# Nanobody substitutions against a YdhG-like protein

Our target was a YdhG-like domain-containing protein from Actinomycetes.

Target sequence: MAAKTQPTDVDPAAYCAGLPTARRREEGARLLALFGEATGAEAVIWGPSIVGYGEDPSPTPGGDTWPRVGFSPRKASISLYGLQGVPGAEEVLARLGKHRLGAGCVYVNGLADVDEEVLAALVALAWRHGEG

Starting nanobody, numbered sequentially along the chain: QVQLQESGGGLVQAGGSLRLSCAASGTTVSSNTMGWYRQAPGKEREFVATILSFGFTDYADSVKGRFTISRDNAKNTVYLQMNSLKPEDTAVYYCAVVRRPSPSSYRVKRYWGQGTQVTVSS

Here is the predicted structure of the unmutated complex.
């Protein structure tokens, strides 16, 4: 089984700058800025590939934690974490642009398909609900 | 360098209104996420309202419908219009801005004003 997803000491800017394509490097930099401004929190790399913000109890048993919100640029898509199940998020998510819903995350092919102002609002909404 | 100065607090009767102002220097209110928070005695600072650089606004459930965040970009100032005030709204109100400390940093930081007292009597 893959190693548990946990916070690391990896520099988030270096991680994003090392992504395999120019498109993903550009998208990573834009997402670092977007998530940072929407949350006011420090980015932390979780596991091999998640840029996460905050730390909440994981839905899985065992006392594990998980980032409150985050993103993971992958080859075929970008995974967006923490943007479902928040009051009001459904209306905002509907305006995001082309996406797919998975168990606990949102997938987009790339930022060209996404209204970044809507994404920033969604992240801010998700973030502030975690604060209480 | 970044400075936020709140004003407009005071004593008001329940049901009354106040307008808080937050004058910013060392940053621009139109380019950054701005917010209002409050802290009552013996409690943690809590979120009240936010306005993103794109104009999206959001509010804590306890103030939704009564409070309005807005900004005047020419004056570099953010406002909190507080209507239908309740004794539970009594707190020190803080303005905040989120921005990067330097252009080369991926990191952001939240900067706080010194606060303004709002007291709502029954």

Every complex you will hear about was modelled, and every binding outcome is a prediction rather than a measurement.

## 1. Tyr59His

We began in CDR2, where Tyr59His gave a predicted gain and became the parent, our best design so far. Tyr59 had made a backbone hydrogen bond to target Arg128, which histidine only grazed. However, binder Asp61 and Arg100 formed salt bridges with target Arg128 and Glu37, respectively, so the benefit may have been indirect.

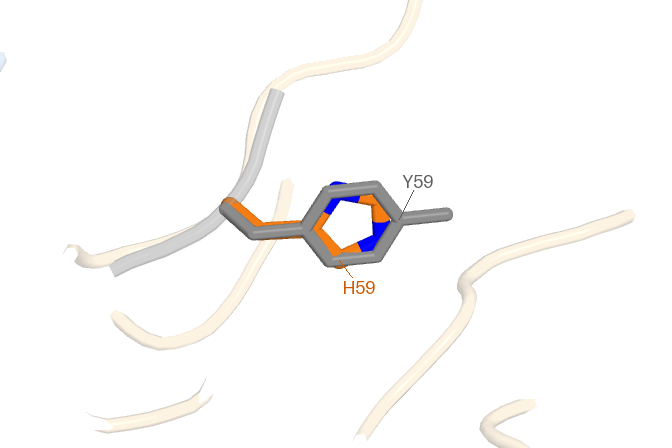
Tyr59His, with no target residue near enough to draw; close-ups show old side chains gray, new ones orange and target residues blue. Each close-up shows one of several predicted models, with close polar atoms joined by dashes; only those that persist from model to model count as bonds in the text.

## 2. Thr33Pro

With Thr33Pro, in CDR1, the modelled interface deteriorated, and the parent stayed. Threonine had hydrogen-bonded to the backbone of target Glu37. Proline, which cannot donate a hydrogen bond, made no lasting contact, and the nanobody shifted position. That bond may have helped locate the binder.

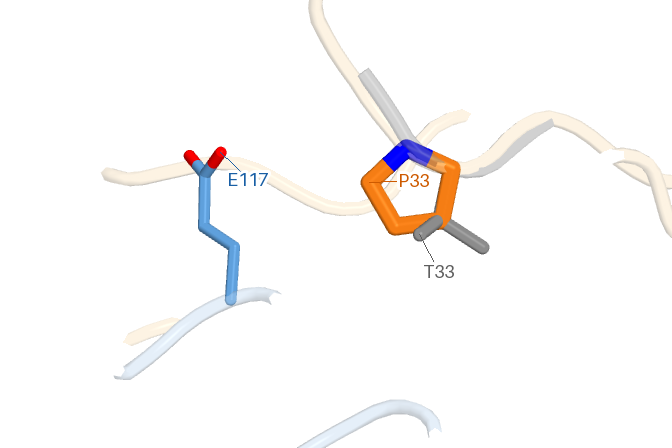
Thr33Pro near target Glu117, with the old binder laid onto the new pose.

## 3. Ser53Arg + Ser104Gly + Arg110Lys

This mutant was a better predicted binder and took over as parent. In CDR2, Ser53 had lacked a steady partner, whereas arginine formed a salt bridge with target Glu37. In CDR3, position 104 remained without stable contacts, and Lys110 lost arginine's hydrogen bond to the target's Thr39 backbone. The new charge pair was a plausible cause, but the three substitutions came together.

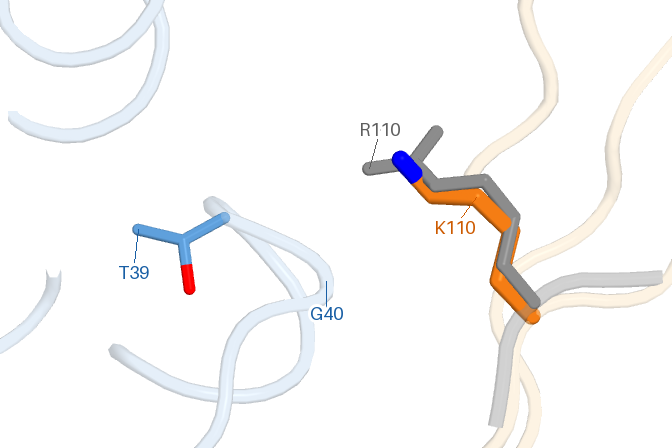
Arg110Lys beside target Thr39 and Gly40.

## 4. Leu52Arg

Leu52Arg brought a large predicted loss and was dropped. This CDR2 leucine had rested against Ala120 and Ala124 on a target helix; with arginine, the nanobody could not be placed reliably. A long, charged side chain probably suited that flat, nonpolar patch badly.

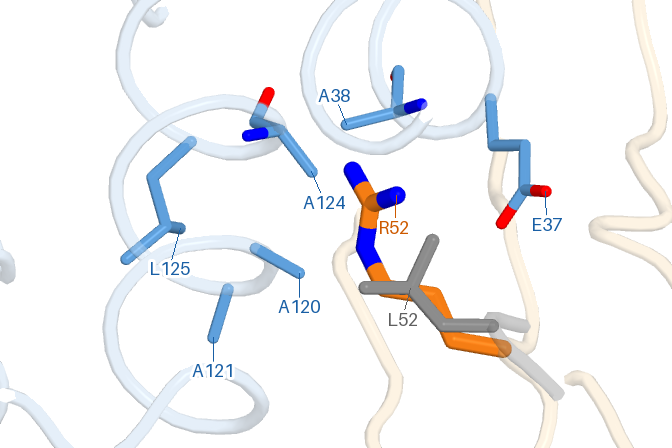
Leu52Arg laid onto the earlier pose, with target residues including Ala120 and Ala124.

## 5. Arg99Glu + Tyr106Trp

The modelled interface improved with this CDR3 pair, giving us a new parent. Neither residue at 99 held a target contact. Trp106 kept tyrosine's hydrogen bond to target Asp11 and its packing against Pro12, Ala13 and Ala43, while trading Leu32 for Glu42. Binder Pro101 also settled against target Ala33 and Glu37. The broader ring may have fitted better, though the charge reversal could also have contributed.

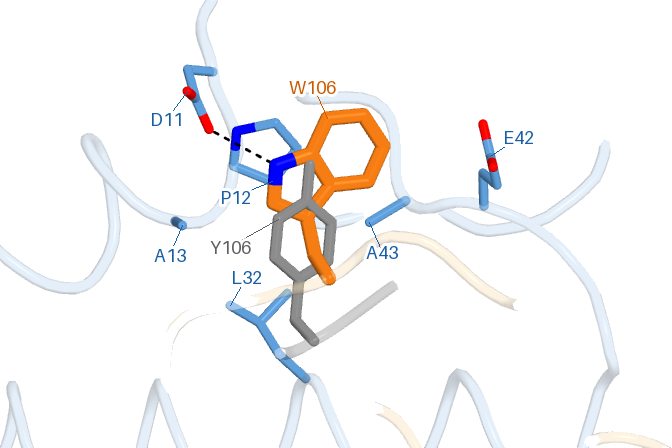
Tyr106Trp among target Asp11, Pro12, Ala13, Leu32, Glu42 and Ala43.

## 6. Phe54Tyr + Phe56Leu

Changing both CDR2 phenylalanines made a much poorer predicted binder, so we kept the parent. Tyr54 still touched target Glu117 but lost Ala120, and Leu56 held target Ala121 but lost Leu125. Binder Leu52 also left Ala120. Thinner coverage of this helix was a likely cause, although neither substitution could be blamed alone.

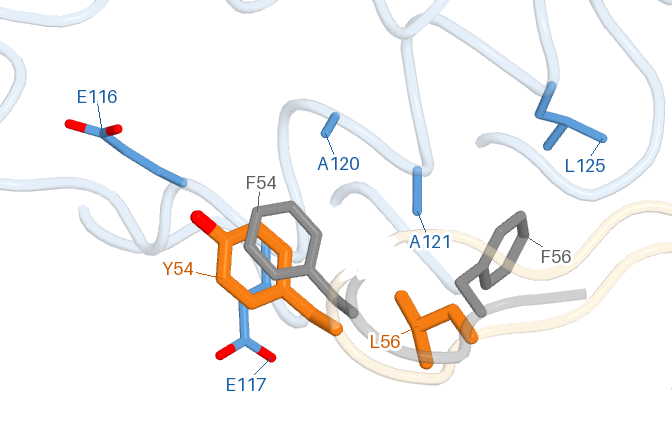
Phe54Tyr + Phe56Leu beside target Glu116, Glu117, Ala120, Ala121 and Leu125.

## 7. Phe54His

Phe54His left predicted binding essentially unchanged and was not adopted. Histidine gave up target Ala120, but it still lay against Glu117 and added a hydrogen bond to it. The polar contact perhaps made up for the lost packing.

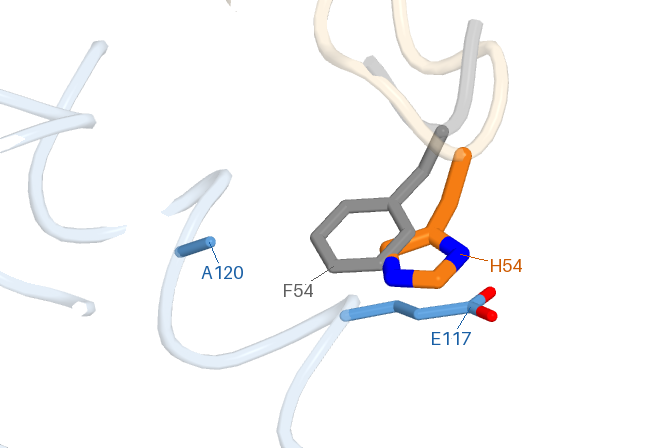
Phe54His with target Glu117 and Ala120.

## 8. Arg53Lys

Arg53Lys produced a predicted loss, and arginine stayed. Notice that lysine kept the salt bridge to target Glu37; what disappeared was the packing against it. Arginine's flat guanidinium group may have offered more than charge, although that packing had also vanished in the Phe54His mutant at no net cost.

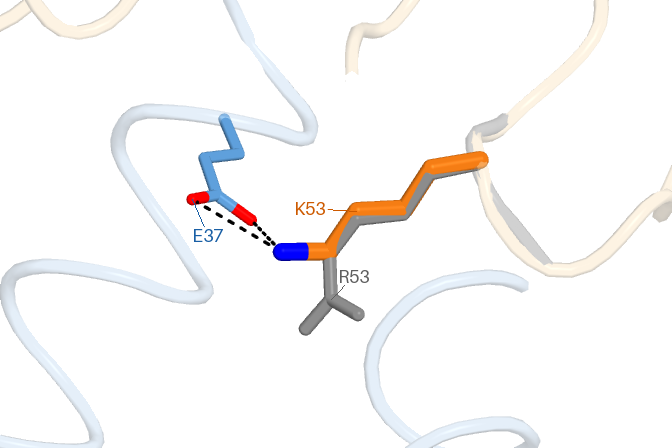
Arg53Lys next to target Glu37.

## 9. Phe54Met + Lys110Arg

Here the modelled interface deteriorated, and the parent stood. Met54 retained target Glu117 but lost Ala120, without histidine's added hydrogen bond. Arg110 merely brushed target Thr39 and Gly40, and binder Val98 slipped off target Glu37. Losing the ring may have mattered, but this pair could not establish that.

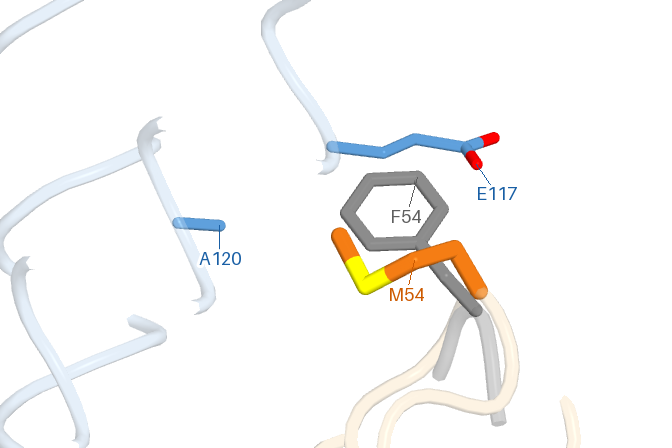
Phe54Met with target Glu117 and Ala120.

## 10. Leu52Val + Pro101Ala + Trp106Leu

This mutant showed a large predicted loss and was set aside. No dependable binding position emerged. Each substitution shrank a packing residue: Leu52 on target Ala120 and Ala124, Pro101 on Ala33 and Glu37, and Trp106 around Pro12 and Ala43. Trimming all three presumably removed too much contact surface.

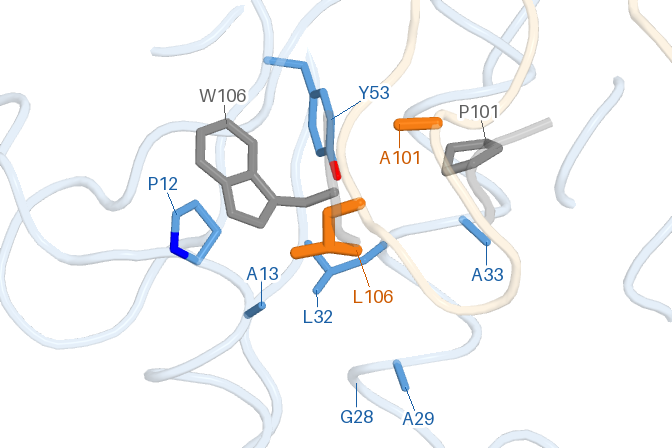
Trp106Leu and Pro101Ala laid onto the earlier pose, with target residues including Pro12, Ala13, Leu32 and Ala33.

## 11. Asp58Asn + Val108Ile

These modest-looking substitutions gave a far poorer predicted binder, which we discarded. In CDR2, Asn58 still touched target Arg128 but lost aspartate's salt bridge and its contact with Leu125. In CDR3, Val108 had nestled against target Gly36, Gly40, Ala41 and Glu42; isoleucine held none of them, and the binder moved. The extra carbon may have crowded a close fit, though the pair left the cause open.

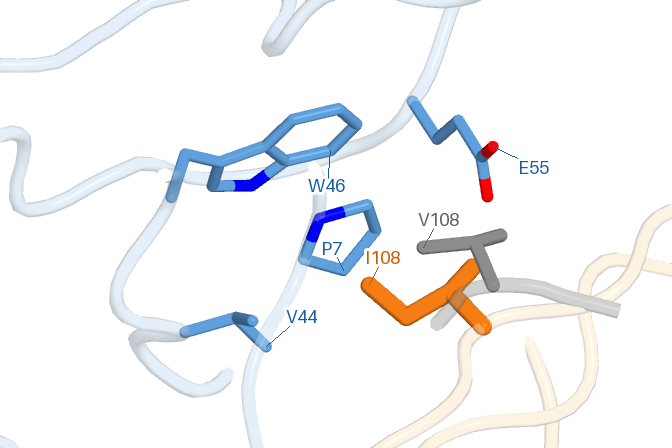
Val108Ile with target Pro7, Val44, Trp46 and Glu55, the old binder laid onto the new pose.

## 12. Thr33Arg + Trp106Gln

The modelled interface deteriorated sharply, leaving the parent in place. Arg33 bonded to the backbone of target Ala38 instead of Glu37. Gln106 kept the hydrogen bond to target Asp11 but packed only against Pro12. That suggested the bond could not replace a broad ring, although Arg33 may have shared the blame.

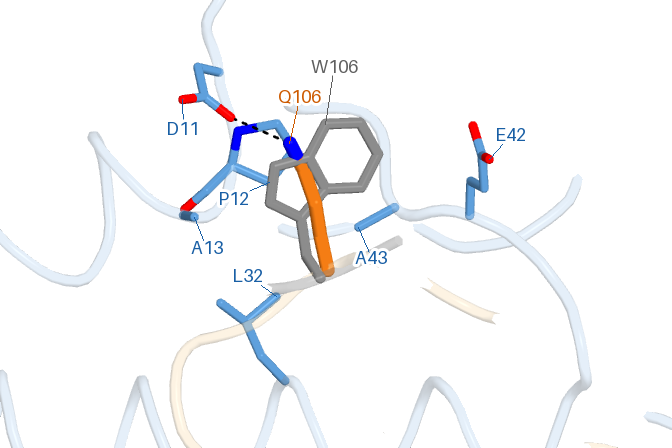
Trp106Gln among target Asp11, Pro12, Ala13, Leu32, Glu42 and Ala43.

## 13. Phe54Asn + Gly104Ser + Trp106Tyr

A large predicted loss ruled this mutant out. Asn54 touched target Glu117 and bonded to its backbone, but left Ala120. Ser104 lost glycine's faint touch on target Ala13, while Tyr106 regained Leu32 and gave up Glu42 and Ala43. Binder Phe56 and Asp58 both lost target Leu125, so reduced packing at several sites probably added up.

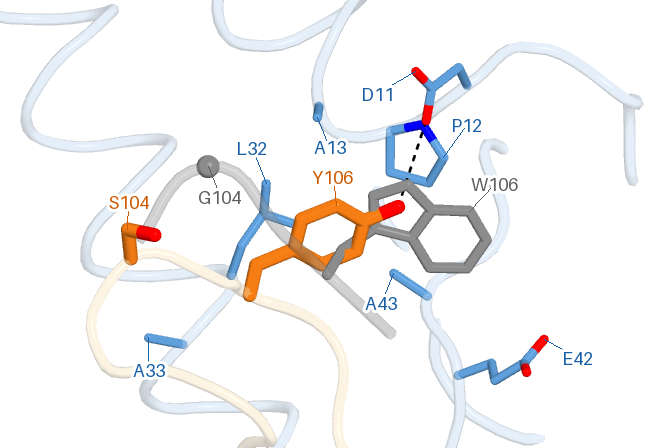
Trp106Tyr and Gly104Ser, with target residues including Asp11, Pro12, Ala13 and Leu32.

## 14. Pro101Lys

Predicted binding held about level with Pro101Lys, and we retained proline. Lysine abandoned target Ala33 and Glu37 and only skimmed Glu42. Binder Trp106 lost its bond to target Asp11, while binder His59 gained a backbone bond to target Arg128. The contacts did not readily explain why this cost so little.

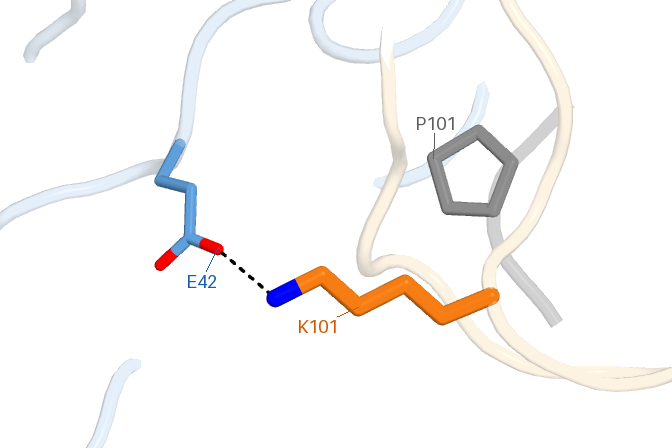
Pro101Lys near target Glu42, with the old binder laid onto the new pose.

## 15. Asp58Val

Asp58Val delivered a predicted gain and became the parent. Valine gave up the salt bridge to target Arg128, yet still packed against Arg128 and Leu125 and added Ala124. Framework Tyr37 of the binder now hydrogen-bonded to Arg128. Nonpolar packing apparently suited this stretch of helix better than charge did, which also cautioned against blaming the Asn58 mutant's loss on the missing bridge alone.

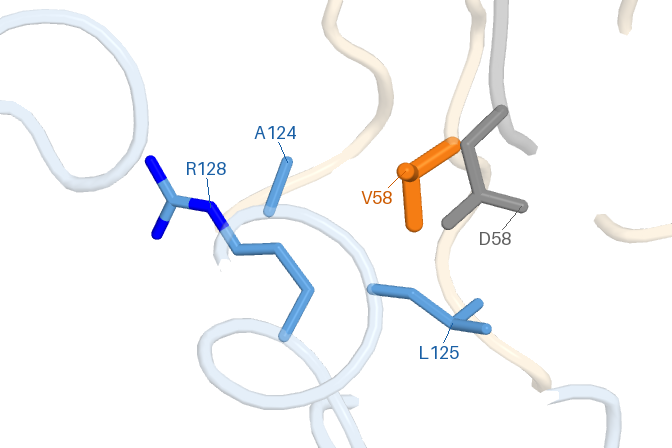
Asp58Val against target Ala124, Leu125 and Arg128.

## 16. Phe56His + Ser105Asn

This mutant was a much poorer predicted binder and was not kept. His56 touched target Ala121, as phenylalanine had, while Asn105 lost serine's light contact with target Leu32 and Ala33. Nearby, binder Pro103 and Gly104 let go of target Ala29, and Trp106 lost its bond to Asp11. A rearranged CDR3 or a more polar ring at 56 could have been responsible.

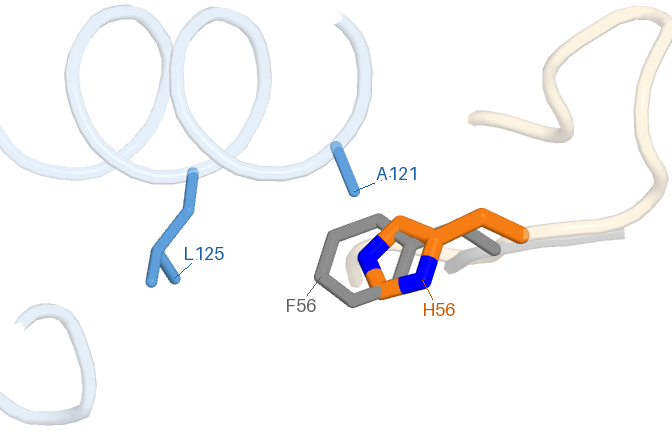
Phe56His beside target Ala121 and Leu125.

## The resulting design and its lessons

The best design carried Ser53Arg + Asp58Val + Tyr59His + Arg99Glu + Ser104Gly + Tyr106Trp + Arg110Lys. It was a far better predicted binder than the start, with a confidently modelled interface.

Final sequence: QVQLQESGGGLVQAGGSLRLSCAASGTTVSSNTMGWYRQAPGKEREFVATILRFGFTVHADSVKGRFTISRDNAKNTVYLQMNSLKPEDTAVYYCAVVERPSPGSWRVKKYWGQGTQVTVSS

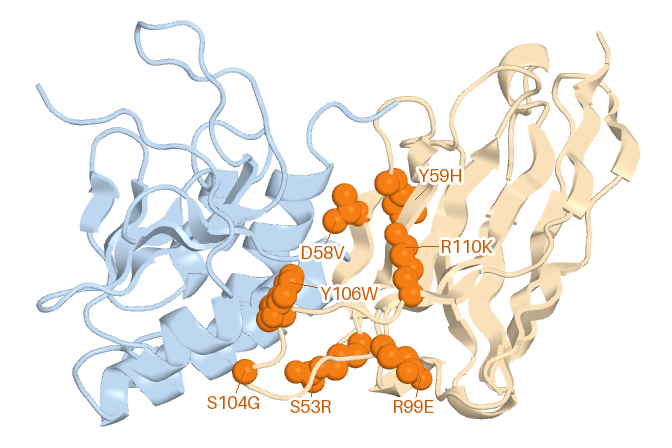
The final complex, target pale blue and binder pale orange, with side chains that differ from the start as orange spheres.

So what did this target want? Along its helix from Glu117 to Arg128, the predictions favored nonpolar CDR2 side chains: Leu52, Phe54, Phe56 and Val58, with histidine tolerated at 54. At target Glu37, they favored arginine over lysine at binder position 53, alongside Thr33's hydrogen bond to the target backbone.

In CDR3, the favored designs placed a broad aromatic, Trp106, between target Pro12 and Ala43, and a compact Val108 against target Gly36 and Gly40. Binder Arg107 paired with target Glu42, though it was never varied.

The predictions argued against arginine at 52 and proline at 33. More tentatively, since these substitutions came in groups, they disfavored smaller side chains at 106, a larger one at 108, and replacing Phe56.